# Fitting a nanobody to a TusA family sulfurtransferase

An arginine, long and positively charged, projects from a helix beside an exposed strand edge. Together they mark the site on our target, a TusA family sulfurtransferase from Thiobacillus sp.

Target sequence: MPFRPAIFLPPILRTKKALTGLAKGDTLAVVSTDPGSLKDMQAFCKQTGNELVASSANQGEFEFLIRKN

Starting nanobody: QVQLQESGGGLVQAGGSLRLSCAASRSLTNIYSENWYRQPPGMQRELVATIKGDGSTNYADSVKGRFTISRDRARNTVYLQMNSLKPEDTGVYYCNAREPLDNGSFFLVYWGQGTQVTVSS

Backbone model:
């Protein structure tokens, strides 16, 4: 299996912690510079039941809009 | 706790103009960016224009030169001036605001309810 340092890393854990502090229906925007973050965020939202409302990429910067369900 | 209300949508002929407004229910003092998105029929919501706290702006390629985002801090309102409208500009337009939750990676997002823009040929 290929090693992916970012898969272990805080972005998903930090996203989970940030969502814990929000109310249902709130939207969180998350900014990442990791190219693997789209797949990670898609999987995270699917597994946790939160909605990935939008995503974008611009010159190595990735943004995700996540609605807490 | 912040509510955003869009207005100014409607039916307009191709080549026409509309100005959308996004009024906030209170002053938004620590805002990273304010944005307009649109959702064309049967498609996903897409970013149209951004204005950051420092006043810098950015636009989707499809609207550059035709749309202008601006801010009136005294009225707690952001505007989208839409000129030279085309049928493909049809959709529901949403505003949002991003408030930082930390030092630059996480933002709380406030959304409006949307306003319909229909451009007839």
């Amino acid at each position: 299996m290929p090693f992916r340092p970012a898969i272990f890393l805080p972005p998903i854990l930090r996203t989970k912690k940030a969502l814990t502090g929000l109310a249902k229906g709130d939207t969180l925007a998350v900014v990442s510079t990791d190219p693997g973050s789209l797949k990670d965020m898609q999987a995270f939202c699917k597994q946790t039941g939160n909605e990935l409302v939008a995503s974008s990429a611009n010159q190595g910067e990735f943004e995700f809009l996540i609605r807490k369900n | 706790q912040v509510q955003l209300q869009e207005s100014g949508g409607g039916l307009v002929q191709a080549g026409g103009s509309l100005r959308l407004s996004c009024a906030a229910s209170r002053s938004l003092t620590n805002i990273y960016s304010e944005n307009w998105y649109r959702q064309p029929p049967g498609m996903q919501r897409e970013l149209v224009a951004t204005i950051k706290g420092d006043g810098s702006t950015n636009y989707a390629d499809s609207v550059k030169g035709r749309f202008t985002i601006s801010r009136d801090r005294a009225r707690n309102t952001v505007y989208l001036q839409m000129n030279s409208l085309k049928p493909e500009d049809t959709g529901v337009y949403y505003c949002n605001a991003r408030e930082p939750l930390d030092n630059g990676s996480f933002f709380l997002v406030y959304w409006g309810q949307g306003t319909q823009v229909t451009v007839s040929s």

All structures and outcomes here come from computation, not experiment. Numbering is sequential along each chain, rather than by an antibody scheme.

Initially, the binder's CDR3 loop pairs its backbone with target Thr27, Ala29 and Val31, while binder Phe106 lies between that strand and the helix. Each mutant alters the binder and is compared with the running best, which it replaces only if it does better.

## Mutant 1

Problem: After mutating glycine 104 to tryptophan and valine 109 to serine, does the binder bind more or less avidly?

Solution: Far less avidly, the prediction says. No reliable pose emerges. Val109 covered target Thr27 and Ala29, and serine is smaller and a weaker strand former. Tryptophan may also strain the loop.

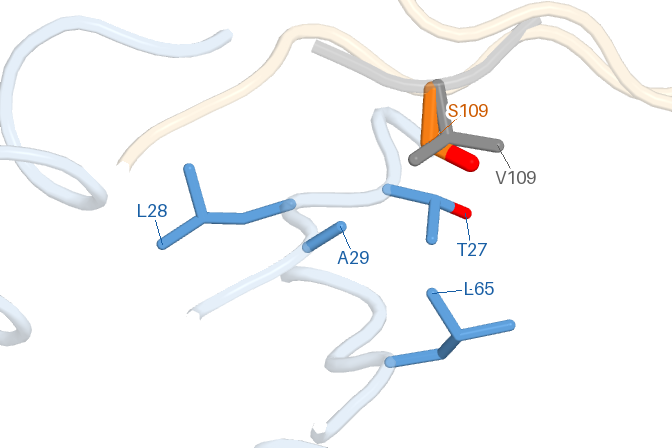
Valine 109 to serine, overlaid on the earlier pose near target Thr27 and Ala29, with the old side chain gray, the new orange and target residues blue. Each close-up shows one of several predicted models, with close polar atoms joined by dashes; a bond that most other predictions lack is treated as absent in the text.

## Mutant 2

Problem: Describe the change in predicted affinity from mutating phenylalanine 106 to methionine and valine 109 to alanine.

Solution: Predicted affinity falls, and the pose becomes uncertain. Phe106 nestled among target Arg14, Thr15, Leu28 and Val30. Flexible methionine may fill that pocket less well, while alanine offers the strand less surface.

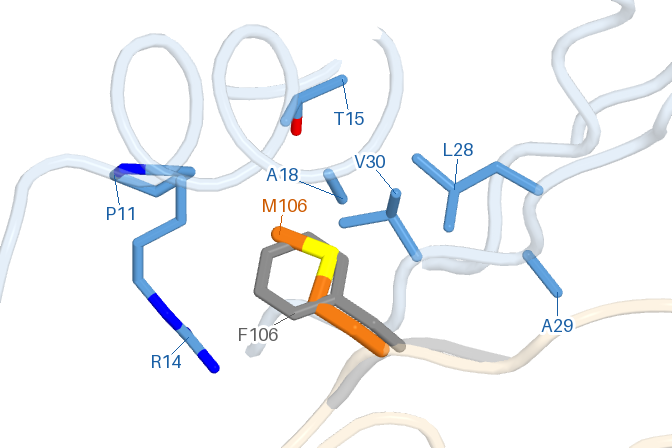
Phenylalanine 106 to methionine near target Arg14, Thr15, Leu28 and Val30.

## Mutant 3

Problem: Would you expect mutating proline 100 to alanine and serine 105 to arginine to help engagement?

Solution: No, it should hinder engagement. The binder shifts pose. Position 105 trades its backbone bond to target Val31 for hydrogen bonds to target Ser32 and Thr33 and a salt bridge with Asp34, apparently a poor exchange. Ala100 only brushes target Arg14.

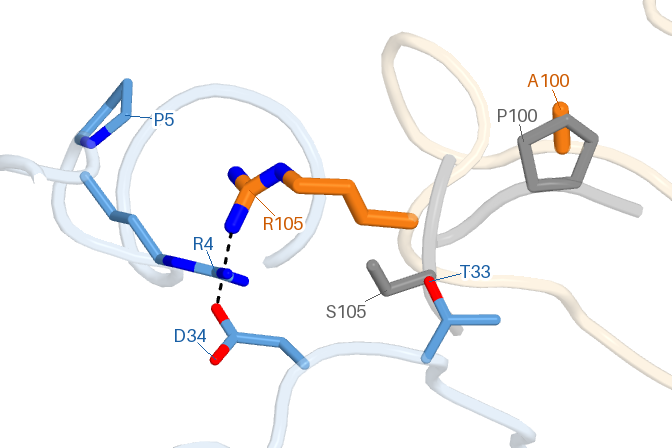
Serine 105 to arginine and proline 100 to alanine near target Thr33 and Asp34, with the old binder overlaid on the new pose.

## Mutant 4

Problem: Does mutating aspartate 102 to glutamate and leucine 108 to asparagine render the binder less effective?

Solution: Yes, much less effective in the model, with no dependable pose. Glutamate keeps the charge that paired with target Arg14 but lengthens its reach. Asparagine lacks the greasy surface leucine laid against target Leu22 and Asp26.

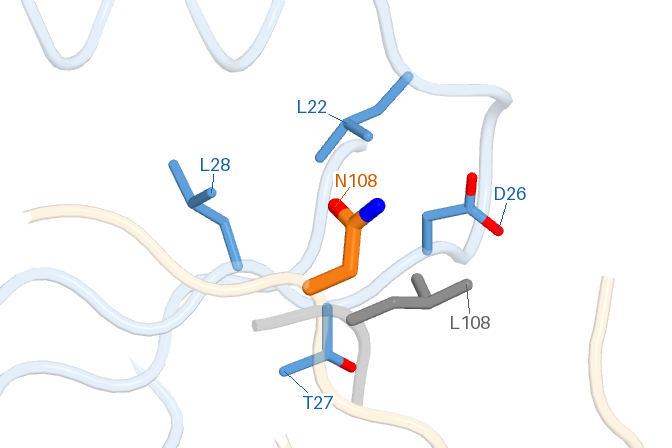
Leucine 108 to asparagine near target Leu22 and Asp26.

## Mutant 5

Problem: After mutating leucine 101 to alanine and serine 105 to proline, is binding more or less avid?

Solution: Predicted binding is far less avid, and the placement is unresolved. Leu101 only grazed target Leu22 and Leu28, but Ser105 bonded backbone to backbone with target Val31. Proline, stiff and lacking an amide hydrogen, may disrupt that pairing.

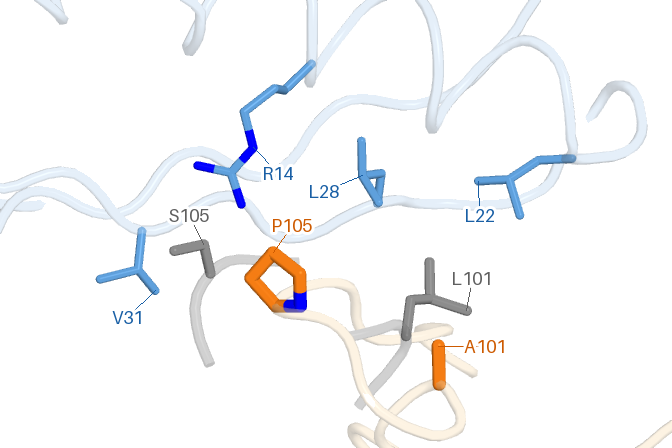
Serine 105 to proline and leucine 101 to alanine, overlaid on the earlier pose near target Leu22, Leu28 and Val31.

## Mutant 6

Problem: How does predicted affinity respond to mutating leucine 101 to asparagine and phenylalanine 106 to isoleucine?

Solution: It falls. Ile106 stays in the pocket, gaining target Ala18 but losing Thr15, perhaps for want of a ring's reach. Asn101 merely skims target Ala18. Binder Leu108 leaves target Asp26, and added contacts along the strand do not compensate.

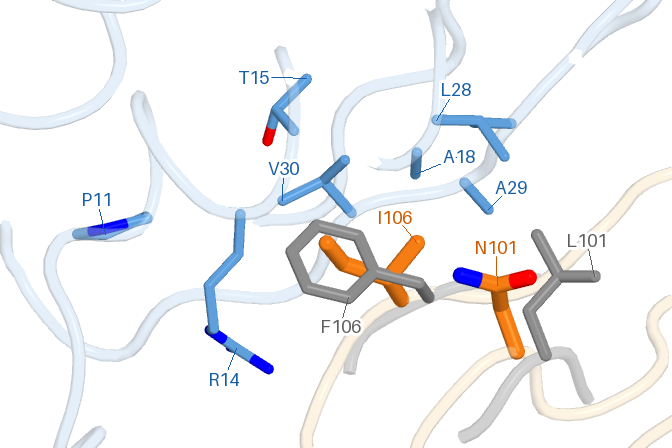
Phenylalanine 106 to isoleucine and leucine 101 to asparagine near target Arg14, Thr15 and Ala18.

## Mutant 7

Problem: Should mutating asparagine 103 to aspartate and leucine 108 to lysine help the binder engage?

Solution: Yes, it should help, and this becomes the running best. Lysine's hydrocarbon stem keeps leucine's contact with target Leu22, while its charged tip adds a salt bridge to target Asp26. Asp103 lightly touches target Arg14 and may also contribute.

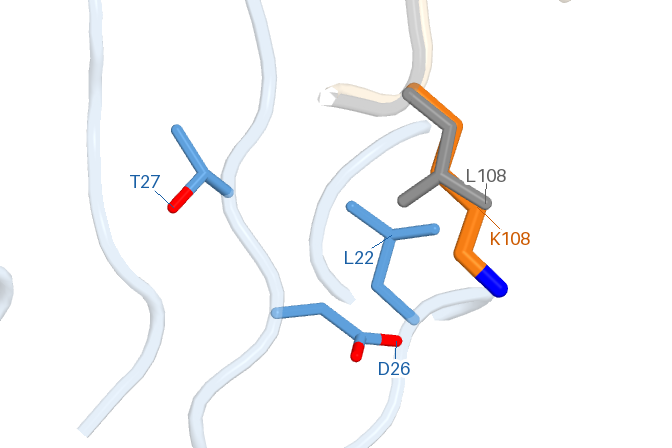
Leucine 108 to lysine near target Leu22 and Asp26.

## Mutant 8

Problem: Does mutating threonine 29 to serine and tyrosine 32 to aspartate make the binder less effective?

Solution: No, it is predicted to be more effective, and both mutations carry forward. Neither CDR1 position holds a steady target contact before or after, and binder Asp102 loses its salt bridge to target Arg14. The contacts do not explain this gain.

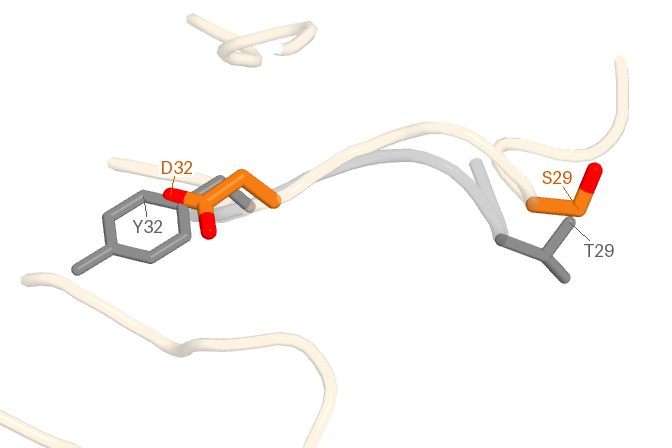
Tyrosine 32 to aspartate and threonine 29 to serine, with no target residue close enough to draw.

## Mutant 9

Problem: After mutating arginine 98 to glutamine, serine 105 to phenylalanine and phenylalanine 106 to tyrosine, is binding more or less avid?

Solution: More avid, the model suggests, making this the running best. Tyr106 keeps the pocket contacts, reaches target Pro10 and hydrogen-bonds to target Thr15, including its backbone. Phe105 retains the strand pairing and meets target Phe8, while framework Gln44 bonds to the backbone of target Val53.

Together these seem to outweigh the lost salt bridges, from binder Arg98 to target Glu63 and binder Asp103 to target Arg14.

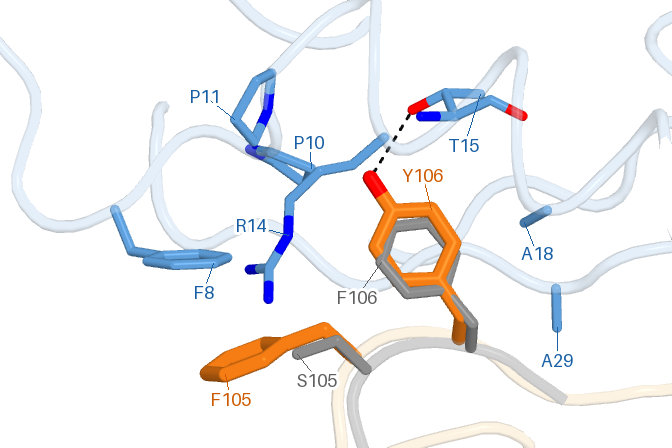
Phenylalanine 106 to tyrosine and serine 105 to phenylalanine near target Phe8, Pro10 and Thr15.

## Mutant 10

Problem: Describe the predicted affinity after mutating glutamine 98 to isoleucine and phenylalanine 105 to isoleucine.

Solution: It drops sharply, and no trustworthy pose remains. Gln98 lay loosely beside target Ala29, Glu63 and Leu65, and Phe105 rested on target Phe8. Isoleucine branches close to the backbone and may fit awkwardly at either place.

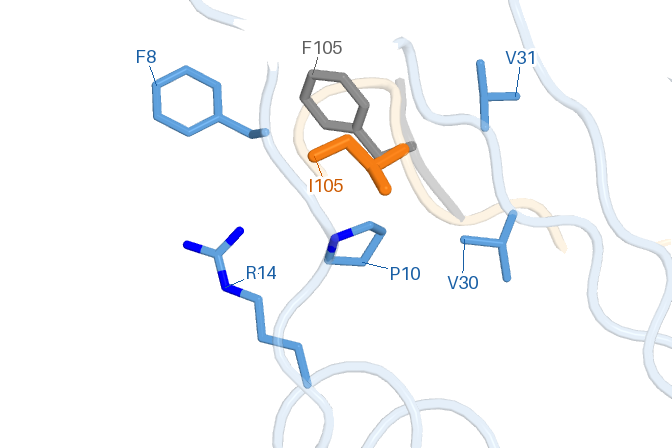
Phenylalanine 105 to isoleucine near target Phe8 and Val31.

## Mutant 11

Problem: Would you expect mutating asparagine 96 to proline and tyrosine 106 to lysine to aid engagement?

Solution: No, it should hinder engagement badly. Of tyrosine's partners, Lys106 keeps only target Arg14, a like charge, and the largely nonpolar pocket probably suits it poorly. Pro96 loses a faint contact with target Leu65, although binder Asn58 now meets target Asn58.

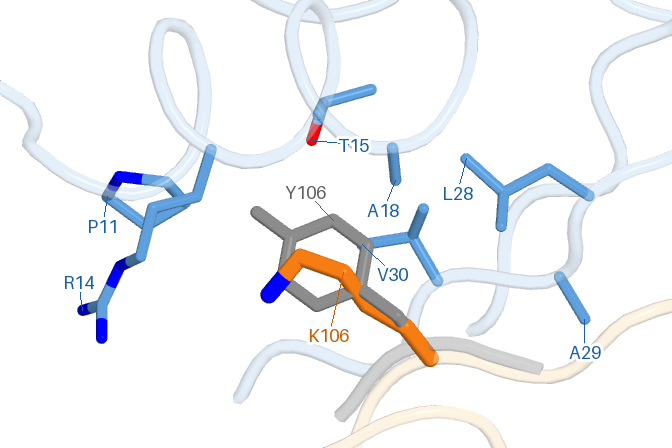
Tyrosine 106 to lysine near target Arg14, Leu28 and Val30.

## Mutant 12

Problem: Does mutating leucine 101 to proline and phenylalanine 105 to tryptophan leave the binder less effective?

Solution: Yes, far less effective by prediction, with no settled pose. Leu101 had little target contact, but proline could bend CDR3 out of shape. Tryptophan may also be too bulky beside target Phe8.

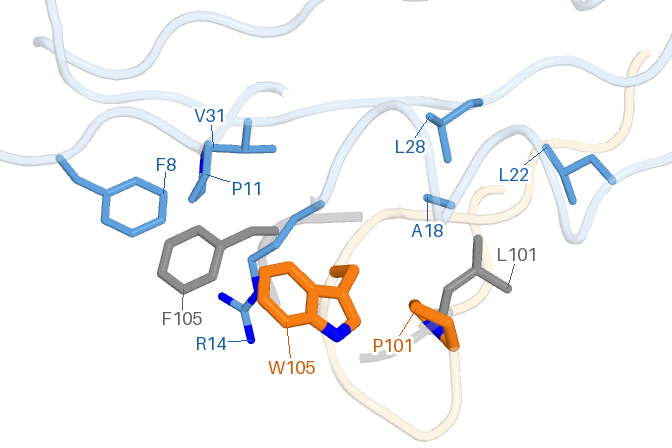
Phenylalanine 105 to tryptophan and leucine 101 to proline, overlaid on the earlier pose near target Phe8, Leu22 and Leu28.

## Mutant 13

Problem: After mutating glycine 104 to lysine and phenylalanine 105 to leucine, is binding more or less avid?

Solution: Apparently neither; predicted binding looks about the same, so the running best stays. Leu105 keeps the backbone bond and leans on target Val31 instead of Phe8, suggesting that a ring is optional here. Lys104 makes no lasting target contact.

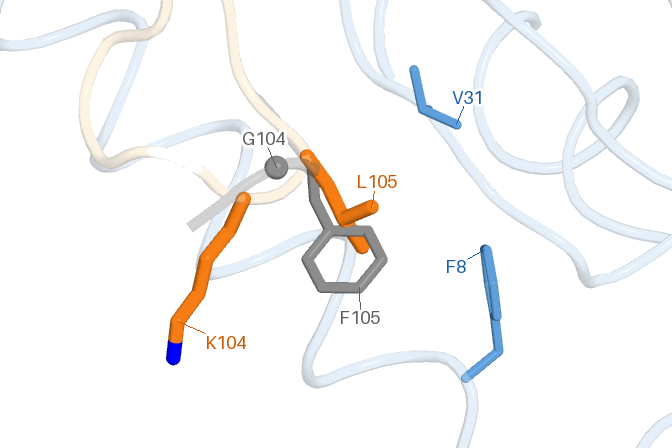
Phenylalanine 105 to leucine and glycine 104 to lysine near target Phe8 and Val31.

## Mutant 14

Problem: What happens to predicted affinity on mutating asparagine 96 to isoleucine and tyrosine 106 to leucine?

Solution: It declines. Ile96 grazes target Leu65 as before. Leu106, shorter and without a hydroxyl, keeps target Arg14, Leu28 and Val30 but gives up Pro10, Thr15 and Ala18. The framework also loses its hydrogen bonds to target Glu63 and Val53.

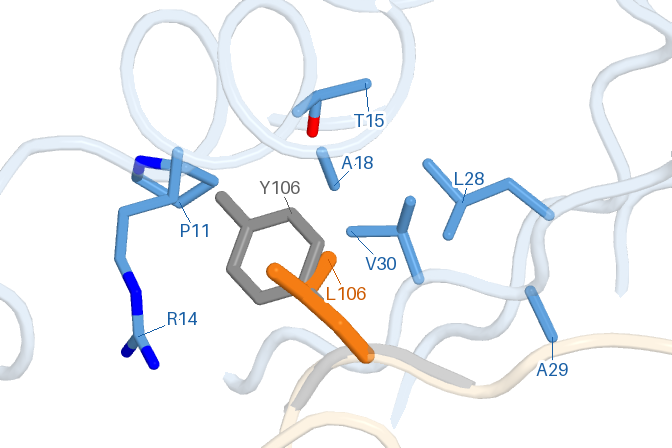
Tyrosine 106 to leucine near target Thr15, Ala18, Leu28 and Val30.

## Mutant 15

Problem: Should mutating leucine 101 to phenylalanine and valine 109 to alanine help engagement?

Solution: No, it should hinder it greatly, and the model cannot place the binder reliably. Alanine probably covers target Thr27 and Ala29 too thinly, though the larger Phe101 could also crowd the loop.

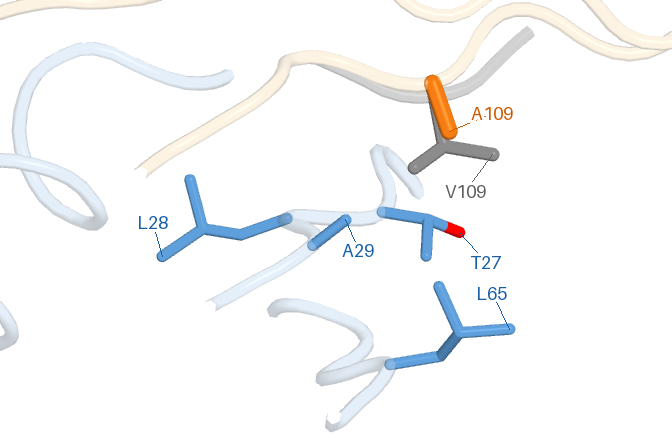
Valine 109 to alanine near target Thr27 and Ala29.

## Mutant 16

Problem: Does mutating glutamine 98 to arginine, phenylalanine 105 to glutamate and tyrosine 106 to tryptophan render the binder less effective?

Solution: Yes, predicted effectiveness plunges, even though Arg98 restores the salt bridge with target Glu63. Glu105 loses target Phe8. Trp106 fills the pocket and bonds to target Thr15, but no longer to its backbone. Framework contacts with target Val53, Ala54 and Ser56 slip, perhaps because the binder sits differently.

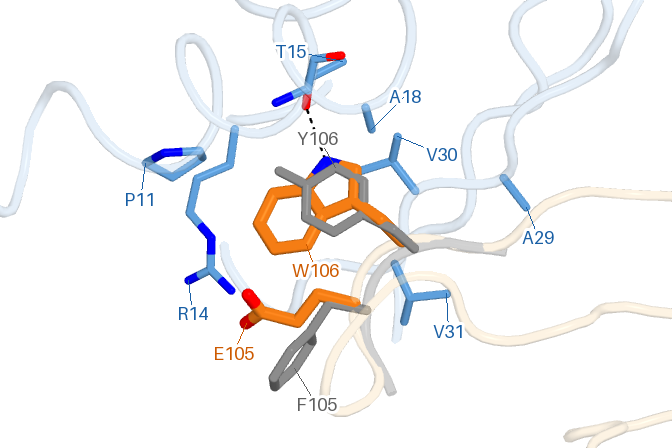
Tyrosine 106 to tryptophan and phenylalanine 105 to glutamate near target Pro11, Thr15 and Val31.

## Mutant 17

Problem: After mutating glutamine 98 to glycine and phenylalanine 105 to tyrosine, is binding more or less avid?

Solution: Much less avid, as modelled. Gly98 loses touch with the target and may loosen the loop's base. Tyr105 keeps its backbone bond but leaves target Phe8. Binder Tyr37 loses its bond to target Glu63, and binder Gln44 stops resting against target Val53.

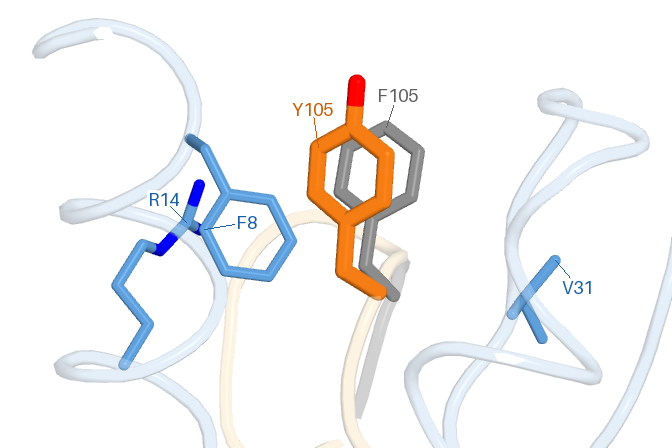
Phenylalanine 105 to tyrosine near target Phe8 and Val31.

## Mutant 18

Problem: Describe the change in predicted affinity from mutating glutamine 98 to leucine, phenylalanine 105 to tyrosine and lysine 108 to arginine.

Solution: Predicted affinity falls. Leu98 settles against target Ala29, but Tyr105 again misses target Phe8, and the bond from binder Tyr37 to target Glu63 disappears. Arg108 touches target Leu22 without bridging to Asp26, so positive charge alone seems insufficient.

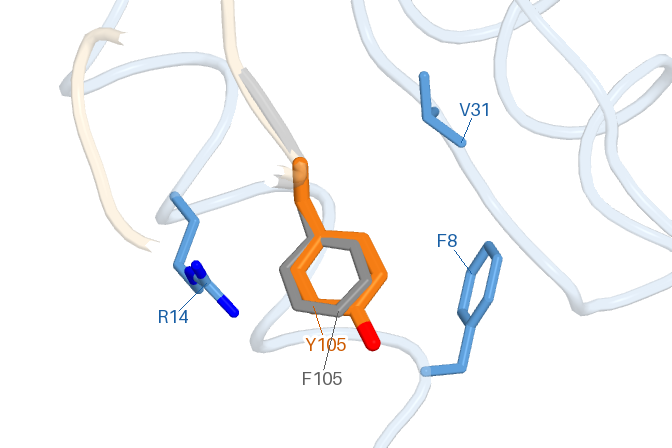
Phenylalanine 105 to tyrosine beside target Phe8, Arg14 and Val31.

## Mutant 19

Problem: Would you expect mutating asparagine 96 to phenylalanine, glutamine 98 to aspartate and lysine 108 to arginine to help engagement?

Solution: No, it should be a severe hindrance, and no convincing pose appears. Asp98 may repel target Glu63, Phe96 may crowd target Leu65, and Arg108 replaces the lysine that paired with target Asp26.

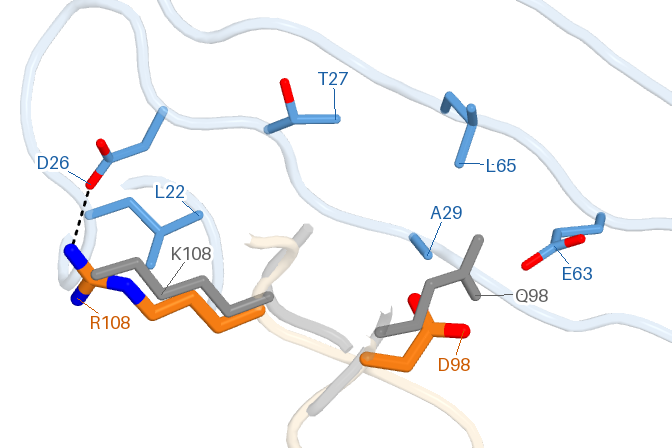
Lysine 108 to arginine and glutamine 98 to aspartate near target Asp26 and Glu63.

## What this target wants

Mutant 9, which inherits the mutations of mutants 7 and 8, is the best overall. Its predicted binding far exceeds that of the start, and its interface is modelled with confidence.

Final sequence: QVQLQESGGGLVQAGGSLRLSCAASRSLSNIDSENWYRQPPGMQRELVATIKGDGSTNYADSVKGRFTISRDRARNTVYLQMNSLKPEDTGVYYCNAQEPLDDGFYFKVYWGQGTQVTVSS

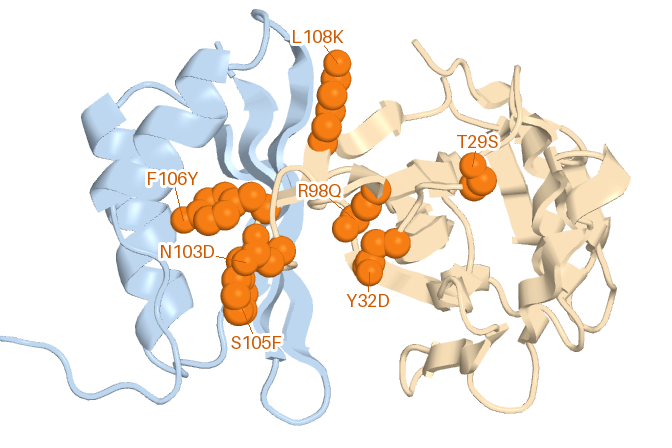
The final complex, with the target pale blue, the binder pale orange and side chains that differ from the start as orange spheres.

The predictions favor a CDR3 that extends the target's sheet, with binder positions 105, 107 and 109 pairing with target Val31, Ala29 and Thr27. They favor phenylalanine or leucine at 105, with Phe107 and Val109 covering the strand. Position 106 appears to want tyrosine, whose ring fills the pocket beside target Arg14 and whose hydroxyl can bond to Thr15. At 108, lysine serves both target Leu22 and Asp26.

Binder Tyr37, Gln44, Leu47, Asn58 and Trp111 add support outside CDR3, with neutral Gln98 at the loop's base. Salt bridges to target Arg14 and Glu63 seem dispensable.

The predictions discourage shrinking Val109, putting proline at 96, 101 or 105, placing charge at 105 or 106, and swapping the ring at 106 for an open chain. Since every mutant combines mutations, these single-position preferences remain inferences.